The target is a lipoyl-binding domain-containing protein from Thermus, and the sequence used may represent a single domain of it.

Target sequence: MALKPILMPQLGLTMEEGTFQGFLKGVGEAFRKGEPLFQVETDKALVAVEAEADGVLKEVLAEVGRTYPVGAVLGRYEEVKG

The starting binder is an antibody Fv: VH: QVQLQESGPGLVKPSETLSLTCTVSGFSVSSSSLHWVRQAPGKGLEWLGVIYSDGDPSYNTPFTSRLTISVDTSKNQFSLKLSSVTAADTAVYYCARLKSAYFDHWGQGTLVTVSS VL: EIVLTQSPDFQSVTPKEKVTITCRASQSVWVNVHWYQQKPDQSPKLLIKHIDELASGIPSRFSGSGSGTDFTLTINSLEAEDAATYYCQQLLGTPYTFGQGTKLEIK

Co-folded model of the target and the binder:
């Protein structure tokens, strides 16, 4: 099964980048759609970004405290079909 | 200091198995995804596959039947085995670390020649 | 799989000139394109990440641009030490793929 990317989201209309503040799950940990998965700091707030699908975190690529453009791969997950 | 170093035989006979080891230092093999990339003489870079930090491998499509990537955490090494080699498998083989969504460190590379 | 096509394959260049290398992806890779420099008998070296961010220690004469499927590496005032082969790479998804390479030689 191919792994799916987790991308830096656009959290505001003018947002071009955000600061990655970590996944809330470890590698190998399962999560459900709608569950807070990772945190992004914008110029206005620290935002908990919710998972878009059920899955298992497989790879962490982004570094905590580092800024990434919208669309950059932050990690990868294995989607769980249910 | 982060270092990766490939080792293994430089000459392999056709139809046999090419076997290489990458010894890493300055980080744990379990902390990053680790990759093999090769380059045939005078040619471009070809990604072969990865072993993820949880020990699962994934291979580029042409190699799925011949390639095995594995890890030995007690030795801080990961390895490549490529079976049924031909002259087309002659290349410099690199191990590389993927971190921050790019290959940040590469080994020096080792030339493997497949010849009778 | 995502195919990356570079242009040109080879270019003979004069020092101090501007050099442009292109990379086209067969599908959108968003910002997940990186550039590597490889000098003869050496390992690849990271040059540019996420389209336009210079890697540590890379001179400002190098720059990157593009979006989605079309990406460009520019060397604004070529120096002799820039003679090398340049590769774009996508890391959106596996299998990870490289462009076929662009070799620059000094006239």
């Amino acid at each position: 099964m191919a792994l799916k990317p987790i991308l830096m989201p656009q959290l505001g209309l003018t947002m071009e980048e955000g600061t990655f503040q970590g996944f809330l799950k470890g590698v190998g940990e399962a999560f459900r759609k709608g569950e807070p998965l990772f945190q992004v700091e914008t110029d206005k707030a620290l935002v908990a970004v919710e998972a878009e699908a059920d899955g298992v975190l497989k790879e962490v690529l982004a570094e905590v405290g580092r800024t990434y453009p919208v669309g950059a791969v932050l990690g990868r997950y294995e989607e769980v079909k249910g | 200091q982060v270092q990766l170093q490939e080792s293994g035989p430089g000459l392999v006979k056709p139809s046999e198995t090419l076997s290489l080891t990458c010894t890493v230092s300055g980080f744990s093999v379990s902390s990053s995804s680790l990759h093999w990339v090769r380059q045939a003489p005078g040619k471009g870079l070809e990604w072969l596959g990865v072993i993820y930090s949880d020990g699962d491998p994934s291979y580029n499509t042409p190699f799925t039947s011949r390639l095995t990537i594995s890890v030995d955490t007690s030795k801080n090494q990961f390895s490549l085995k490529l079976s049924s080699v031909t002259a087309a498998d002659t290349a410099v083989y690199y191990c590389a670390r993927l971190k921050s969504a790019y290959f940040d460190h590469w080994g020096q590379g080792t030339l493997v020649t497949v010849s009778s | 799989e995502i195919v990356l096509t570079q242009s040109p394959d080879f270019q003979s260049v004069t020092p101090k000139e501007k050099v442009t290398i292109t990379c086209r992806a067969s599908q959108s890779v968003w910002v997940n394109v990186h550039w590597y420099q490889q000098k003869p008998d050496q390992s690849p070296k990271l040059l540019i990440k996420h389209i336009d961010e210079l890697a540590s220690g890379i001179p400002s004469r190098f720059s990157g641009s593009g979006s989605g499927t079309d990406f460009t590496l520019t060397i604004n005032s070529l120096e002799a030490e820039d003679a090398a082969t340049y590769y774009c790479q996508q890391l959106l998804g596996t299998p990870y793929t490289f462009g076929q390479g662009t070799k620059l030689e000094i006239k």

The site spans strands and loops, combining hydrophobic residues such as Leu3, Leu61 and Val73 with the charged Lys58, Glu59, Glu63, Arg66 and Arg76. Binder residues carry the prefix H: (heavy chain) or L: (light chain), target residues carry none, and numbering is sequential along each chain. All structures and binding changes are computational predictions, unconfirmed by measurement. Each mutant is built on the running best, initially the starting design.

The first mutant has tyrosine in place of H:Ser100 and leucine in place of L:Asn32. The serine hydrogen-bonds to Glu63 and, backbone to backbone, to Leu61. The asparagine bonds to the backbone of Gly71 and Val73 and rests against Ala72. Predicted binding falls sharply, and no reliable pose emerges. Leucine's inability to make the asparagine's hydrogen bonds is a plausible cause, although either mutation could be responsible.

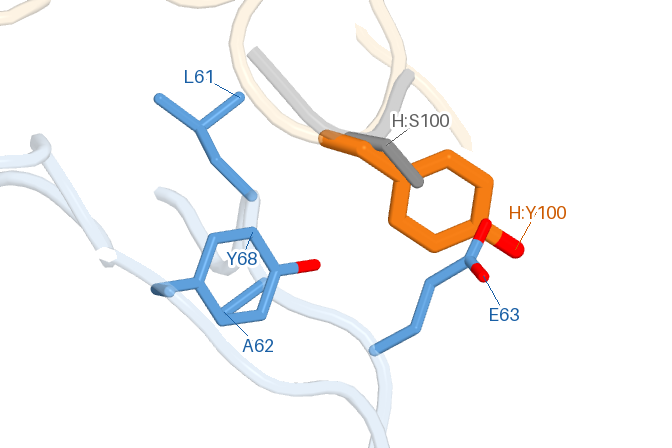
Tyrosine in place of H:Ser100, overlaid on the earlier pose near Leu61, Glu63 and Tyr68, with the old side chain gray, the new one orange and target residues blue. Here and below, any dashes link polar atoms that lie close in one sampled model; only those that persist from model to model count as bonds in the text.

Lysine in place of H:Leu98 changes a CDR-H3 residue that lies against Leu61. The modelled complex is much weaker, with no dependable geometry. A positive charge here is probably repelled by nearby Arg76.

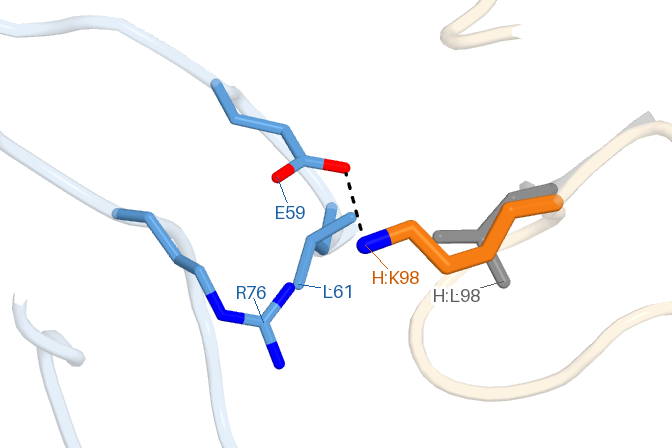
Lysine in place of H:Leu98, with Glu59, Leu61 and Arg76.

The next mutant combines phenylalanine in place of H:Ser100, the partner of Leu61 and Glu63, with glutamine in place of L:Trp30, which touches Leu7 and Gly71. Its predicted hold is firmer, and it becomes the running best. H:Phe100 keeps the backbone bond to Leu61 and lies against Glu63 without hydrogen-bonding to it, while L:Gln30 retains only Gly71. A salt bridge from L:Glu53 to Arg66 also disappears. These contacts do not explain the gain, and neither mutation can be credited alone.

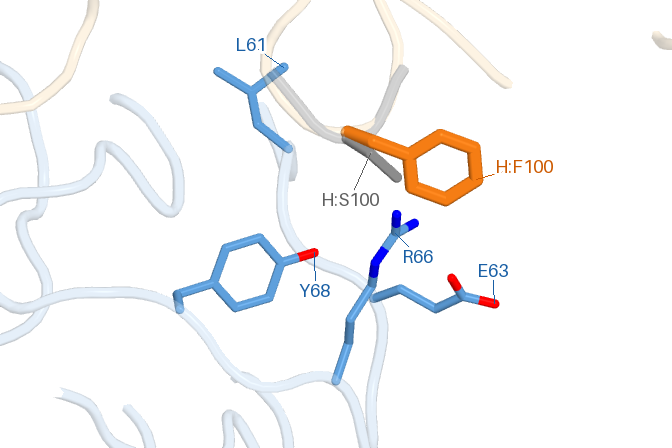
Phenylalanine in place of H:Ser100, with Leu61, Glu63, Arg66 and Tyr68.

Leucine in place of H:Tyr52, which contacts Leu3 and Glu59, is paired with arginine in place of H:Phe100, beside Leu61 and Glu63. The computed consequence is a large loss of binding, with no trustworthy pose. Arginine might be repelled by Arg66 despite the neighboring Glu63, but this pair does not isolate its effect.

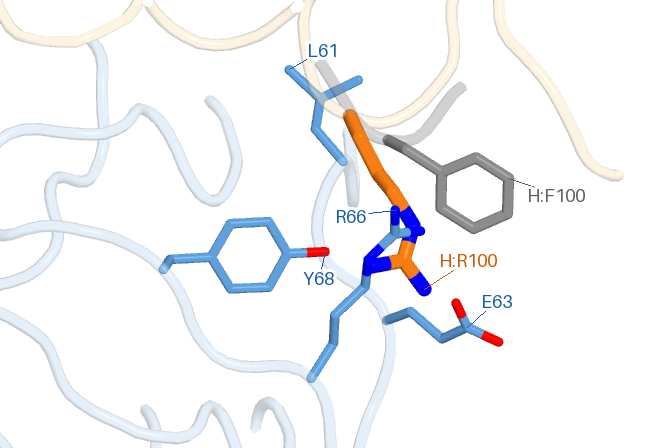
Arginine in place of H:Phe100, overlaid on the earlier pose near Leu61, Glu63 and Arg66.

Valine in place of H:Ser53, which grazes Val27, accompanies aspartate in place of L:Asn32, the partner of the Gly71 and Val73 backbone. The pair is expected to weaken binding greatly, and the binder's placement is uncertain. Aspartate has asparagine's shape but lacks its hydrogen-bond donor, so it may be a poor match for backbone carbonyls.

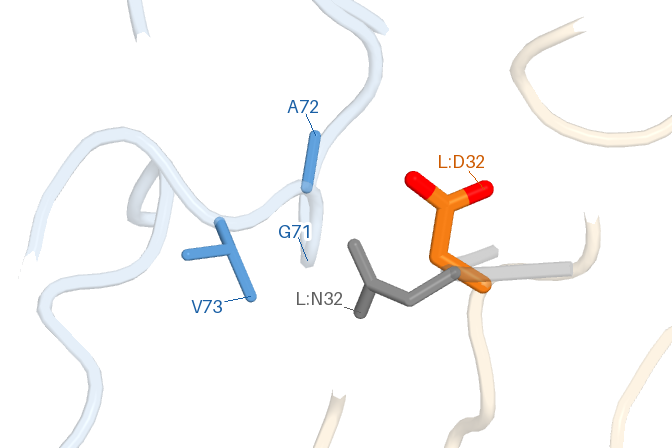
Aspartate in place of L:Asn32, overlaid on the earlier pose near Gly71, Ala72 and Val73.

Tryptophan in place of L:Leu91 alters a CDR-L3 residue whose backbone hydrogen-bonds to Arg76. In predicted binding, this is a large step backward, leaving no credible pose. Tryptophan offers the same backbone, so the likelier problem is that its large ring does not fit.

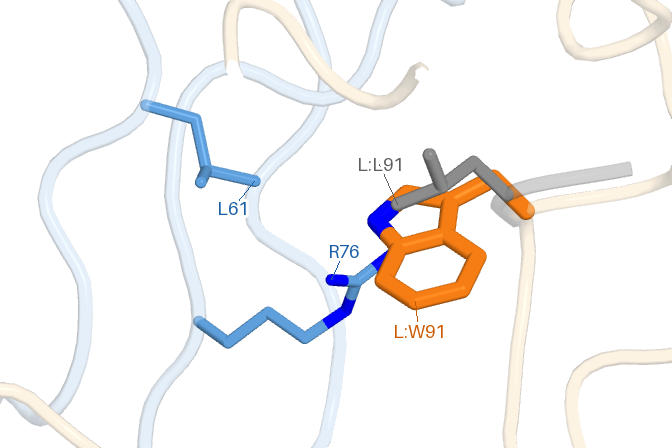
Tryptophan in place of L:Leu91, with Leu61 and Arg76.

Another mutant carries tyrosine in place of H:Ser33, which hydrogen-bonds to Glu59 from CDR-H1, and leucine in place of L:Thr94, which only brushes Ala2. Computed binding drops far below the running best, and the new contacts cannot be assigned. Tyrosine may be too long for the serine's space, though the leucine could also contribute.

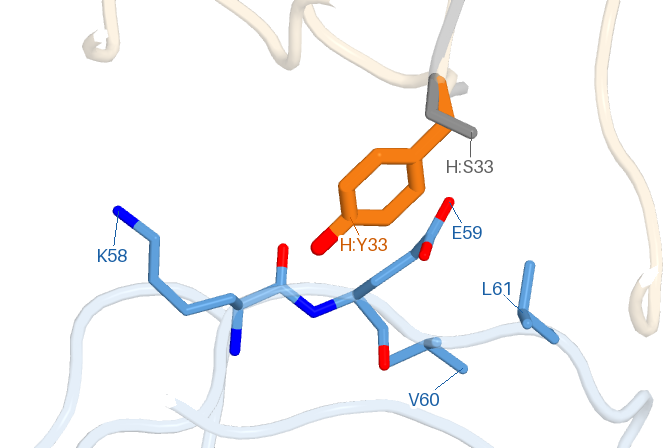
Tyrosine in place of H:Ser33, overlaid on the earlier pose near Lys58, Glu59 and Leu61.

Leucine in place of H:Tyr52, the CDR-H2 contact for Leu3 and Glu59, now appears alone. The modelled complex is tighter, and the mutation is carried forward. H:Leu52 keeps both contacts and adds Lys58, perhaps because a smaller aliphatic group fits better against the lysine's hydrocarbon stem. This points to H:Arg100 as the liability in the earlier pairing.

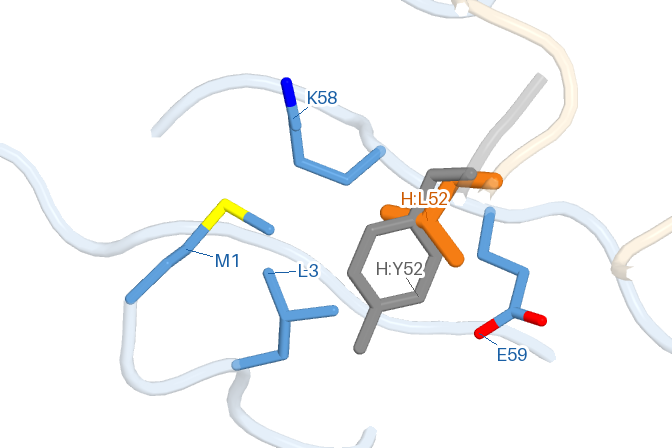
Leucine in place of H:Tyr52, with Met1, Leu3, Lys58 and Glu59.

Glutamate in place of L:Asn32 and phenylalanine in place of L:Leu92 change, respectively, the partner of Gly71 and Val73 and a residue whose backbone bonds to Arg76. The predicted hold is much looser. L:Glu32 loses the asparagine's bonds and merely skims Arg66 and Tyr68, whereas L:Phe92 keeps its bond and touches Val73. H:Phe100 and L:His50 gain contacts, but H:Ser33, H:Leu52 and H:Leu98 lose interactions with Glu59, Leu3 and Leu61, suggesting a shifted binder. All three replacements of L:Asn32 accompany large losses, which implicates its amide, although none is tested alone.

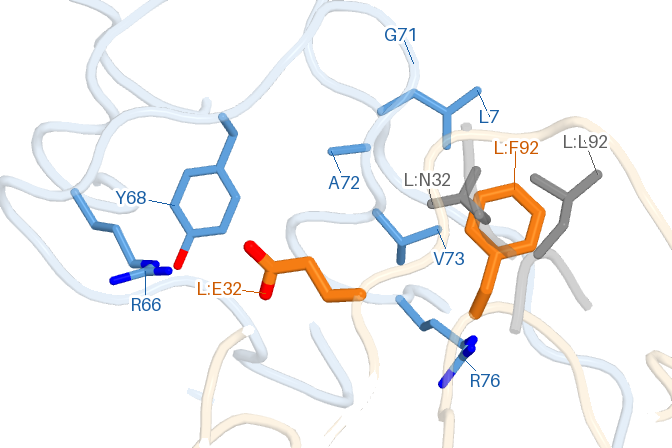
Phenylalanine in place of L:Leu92 and glutamate in place of L:Asn32, with Arg66, Tyr68, Gly71, Val73 and Arg76.

Aspartate in place of L:Lys49, a framework residue close to the like-charged Arg66, is combined with tryptophan in place of L:Leu91, a backbone partner of Arg76. The result is a large predicted loss, without a reliable pose. The tryptophan is damaging by itself and could mask any benefit of the charge reversal.

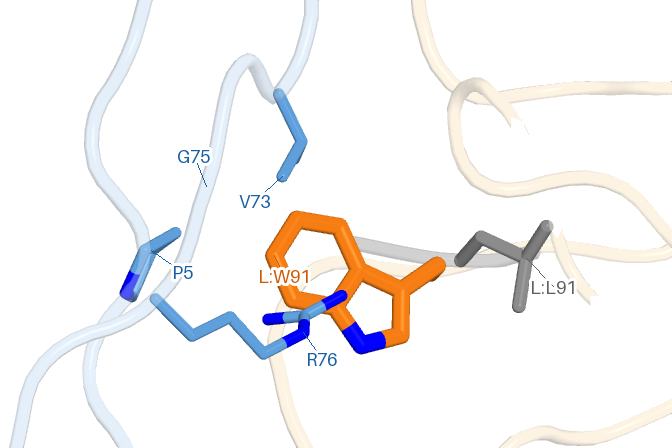
Tryptophan in place of L:Leu91, overlaid on the earlier pose near Pro5, Val73 and Arg76.

The following mutant has glutamate in place of both H:Leu98, which contacts Leu61, and L:Gln30, which contacts Gly71. It is expected to improve binding greatly and becomes the running best. Both contacts persist, and H:Glu98 forms a salt bridge with Arg76 despite lying near Glu59. H:Ala101 now meets Leu61 and Val73, while L:Leu92 gains Pro5 and loses its bond to Arg76. The salt bridge is a likely contributor, consistent with lysine's opposite effect at this position, but the share of L:Glu30 is unresolved.

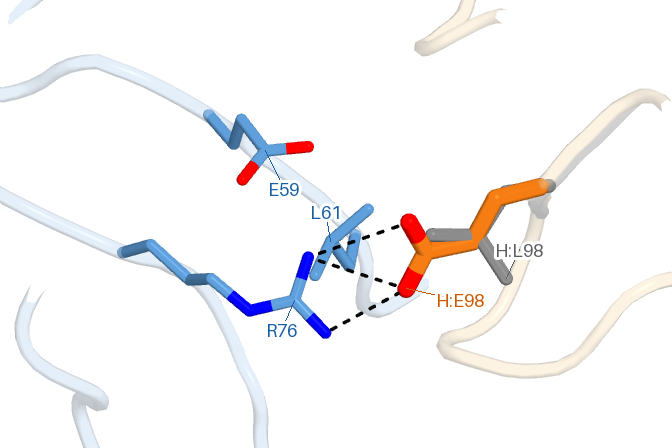
Glutamate in place of H:Leu98, with Glu59, Leu61 and Arg76.

Leucine is next introduced in place of both H:Asp56, which forms a salt bridge with Lys58, and H:Tyr102, which hydrogen-bonds to Arg66. Predicted binding goes down. H:Leu56 makes only glancing contact with Met1 and Lys58, H:Leu102 has no stable partner, and H:Ala101 leaves Val73. Losing either polar interaction could account for the decline.

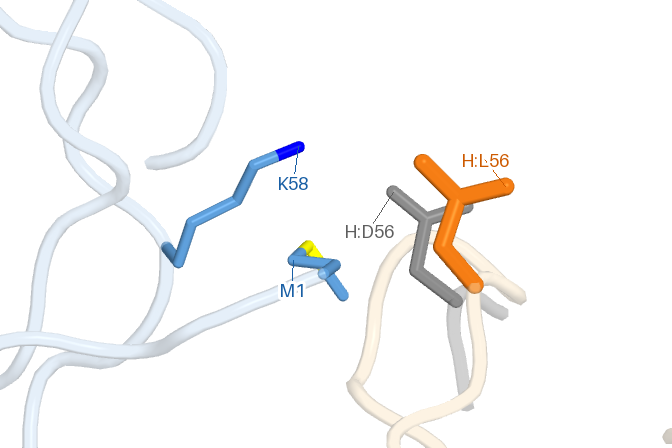
Leucine in place of H:Asp56, with Met1 and Lys58.

Phenylalanine in place of L:Tyr96 modifies a residue that both hydrogen-bonds to Arg76 and lies against it. The modelled complex is about as tight as before, and the running best stands. The ring still contacts Arg76, and L:Thr94 picks up Leu3, so the hydroxyl appears dispensable.

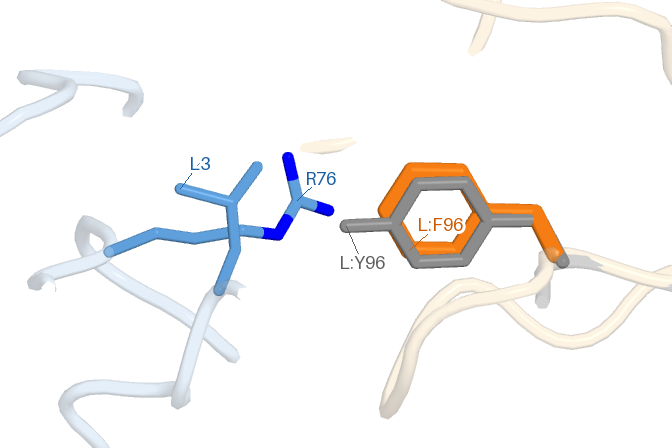
Phenylalanine in place of L:Tyr96, with Leu3 and Arg76.

Serine in place of H:Tyr102 changes the partner of Arg66 by itself. The predicted hold is neither clearly firmer nor looser, and the mutation is not kept. Serine makes no lasting contact, and H:Ala101 loses Leu61 and Val73. This tolerance suggests that the double-leucine decline owes more to losing H:Asp56, although serine and leucine need not behave alike.

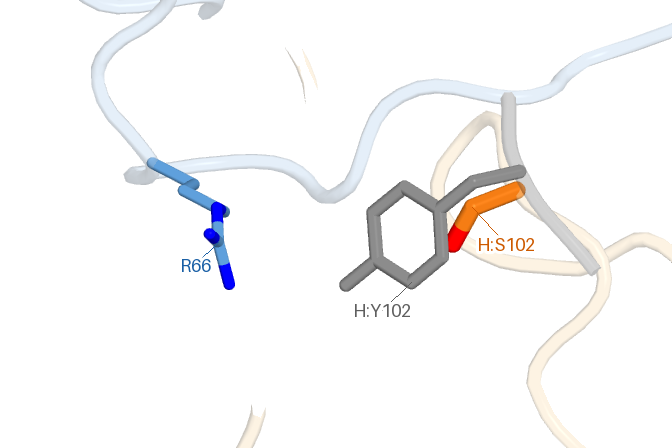
Serine in place of H:Tyr102, with Arg66.

Tryptophan in place of H:Asp54, another salt-bridge partner of Lys58, comes with glutamate in place of L:Tyr96, which lies against Arg76. In computed binding, this is a major step backward. H:Trp54 trades the salt bridge for contact with Val27, and L:Glu96 scarcely reaches Arg76 despite its complementary charge. H:Ala101 also loses Leu61, and L:Leu92 loses Leu7. The missing salt bridge, the missing ring or both may be responsible.

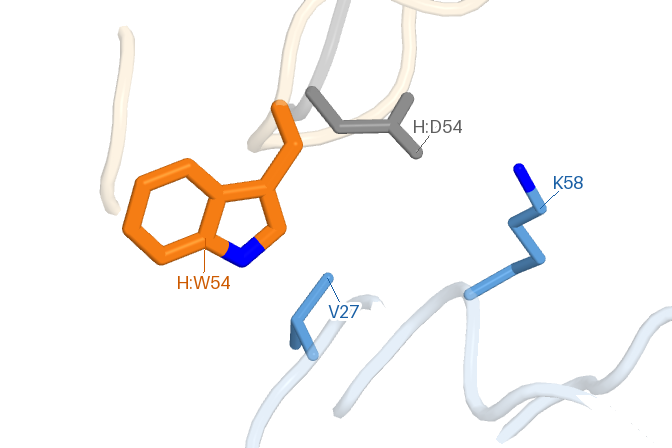
Tryptophan in place of H:Asp54, with Val27 and Lys58.

The best design overall carries leucine in place of H:Tyr52, glutamate in place of H:Leu98, phenylalanine in place of H:Ser100 and glutamate in place of L:Trp30. It is predicted to bind far better than the starting design, and its interface is modelled with confidence.

Final sequence: VH: QVQLQESGPGLVKPSETLSLTCTVSGFSVSSSSLHWVRQAPGKGLEWLGVILSDGDPSYNTPFTSRLTISVDTSKNQFSLKLSSVTAADTAVYYCAREKFAYFDHWGQGTLVTVSS VL: EIVLTQSPDFQSVTPKEKVTITCRASQSVEVNVHWYQQKPDQSPKLLIKHIDELASGIPSRFSGSGSGTDFTLTINSLEAEDAATYYCQQLLGTPYTFGQGTKLEIK

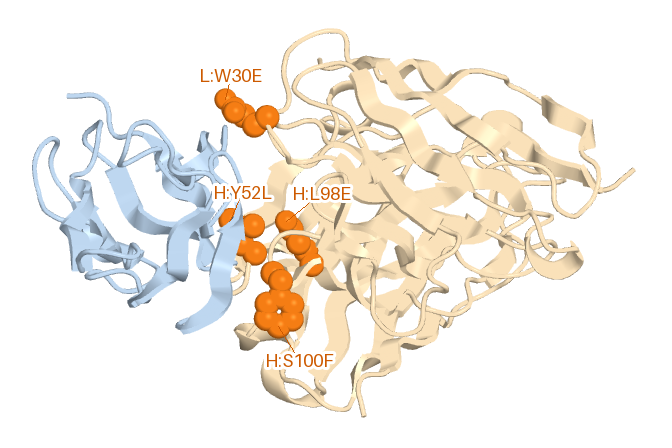
The whole final complex, with the target pale blue, the binder pale orange and side chains that differ from the start as orange spheres.

The predictions favor a binder that meets Lys58 and Arg76 with acidic side chains: H:Asp54 and H:Asp56 for the lysine, and H:Glu98 for the arginine. They also favor leucine at H:52 and an aromatic ring at L:96, with or without a hydroxyl. Paired mutations support keeping the amide of L:Asn32 against the Gly71 and Val73 backbone and the small H:Ser33 beside Glu59. H:Phe100 and L:Glu30 are compatible with stronger predicted binding, though their separate contributions are unknown, and the H:Tyr102 bond to Arg66 seems optional. The predictions argue most directly against lysine at H:98 and tryptophan at L:91, and less directly against arginine at H:100, bulk at H:33 and hydrophobic replacements for the aspartates facing Lys58.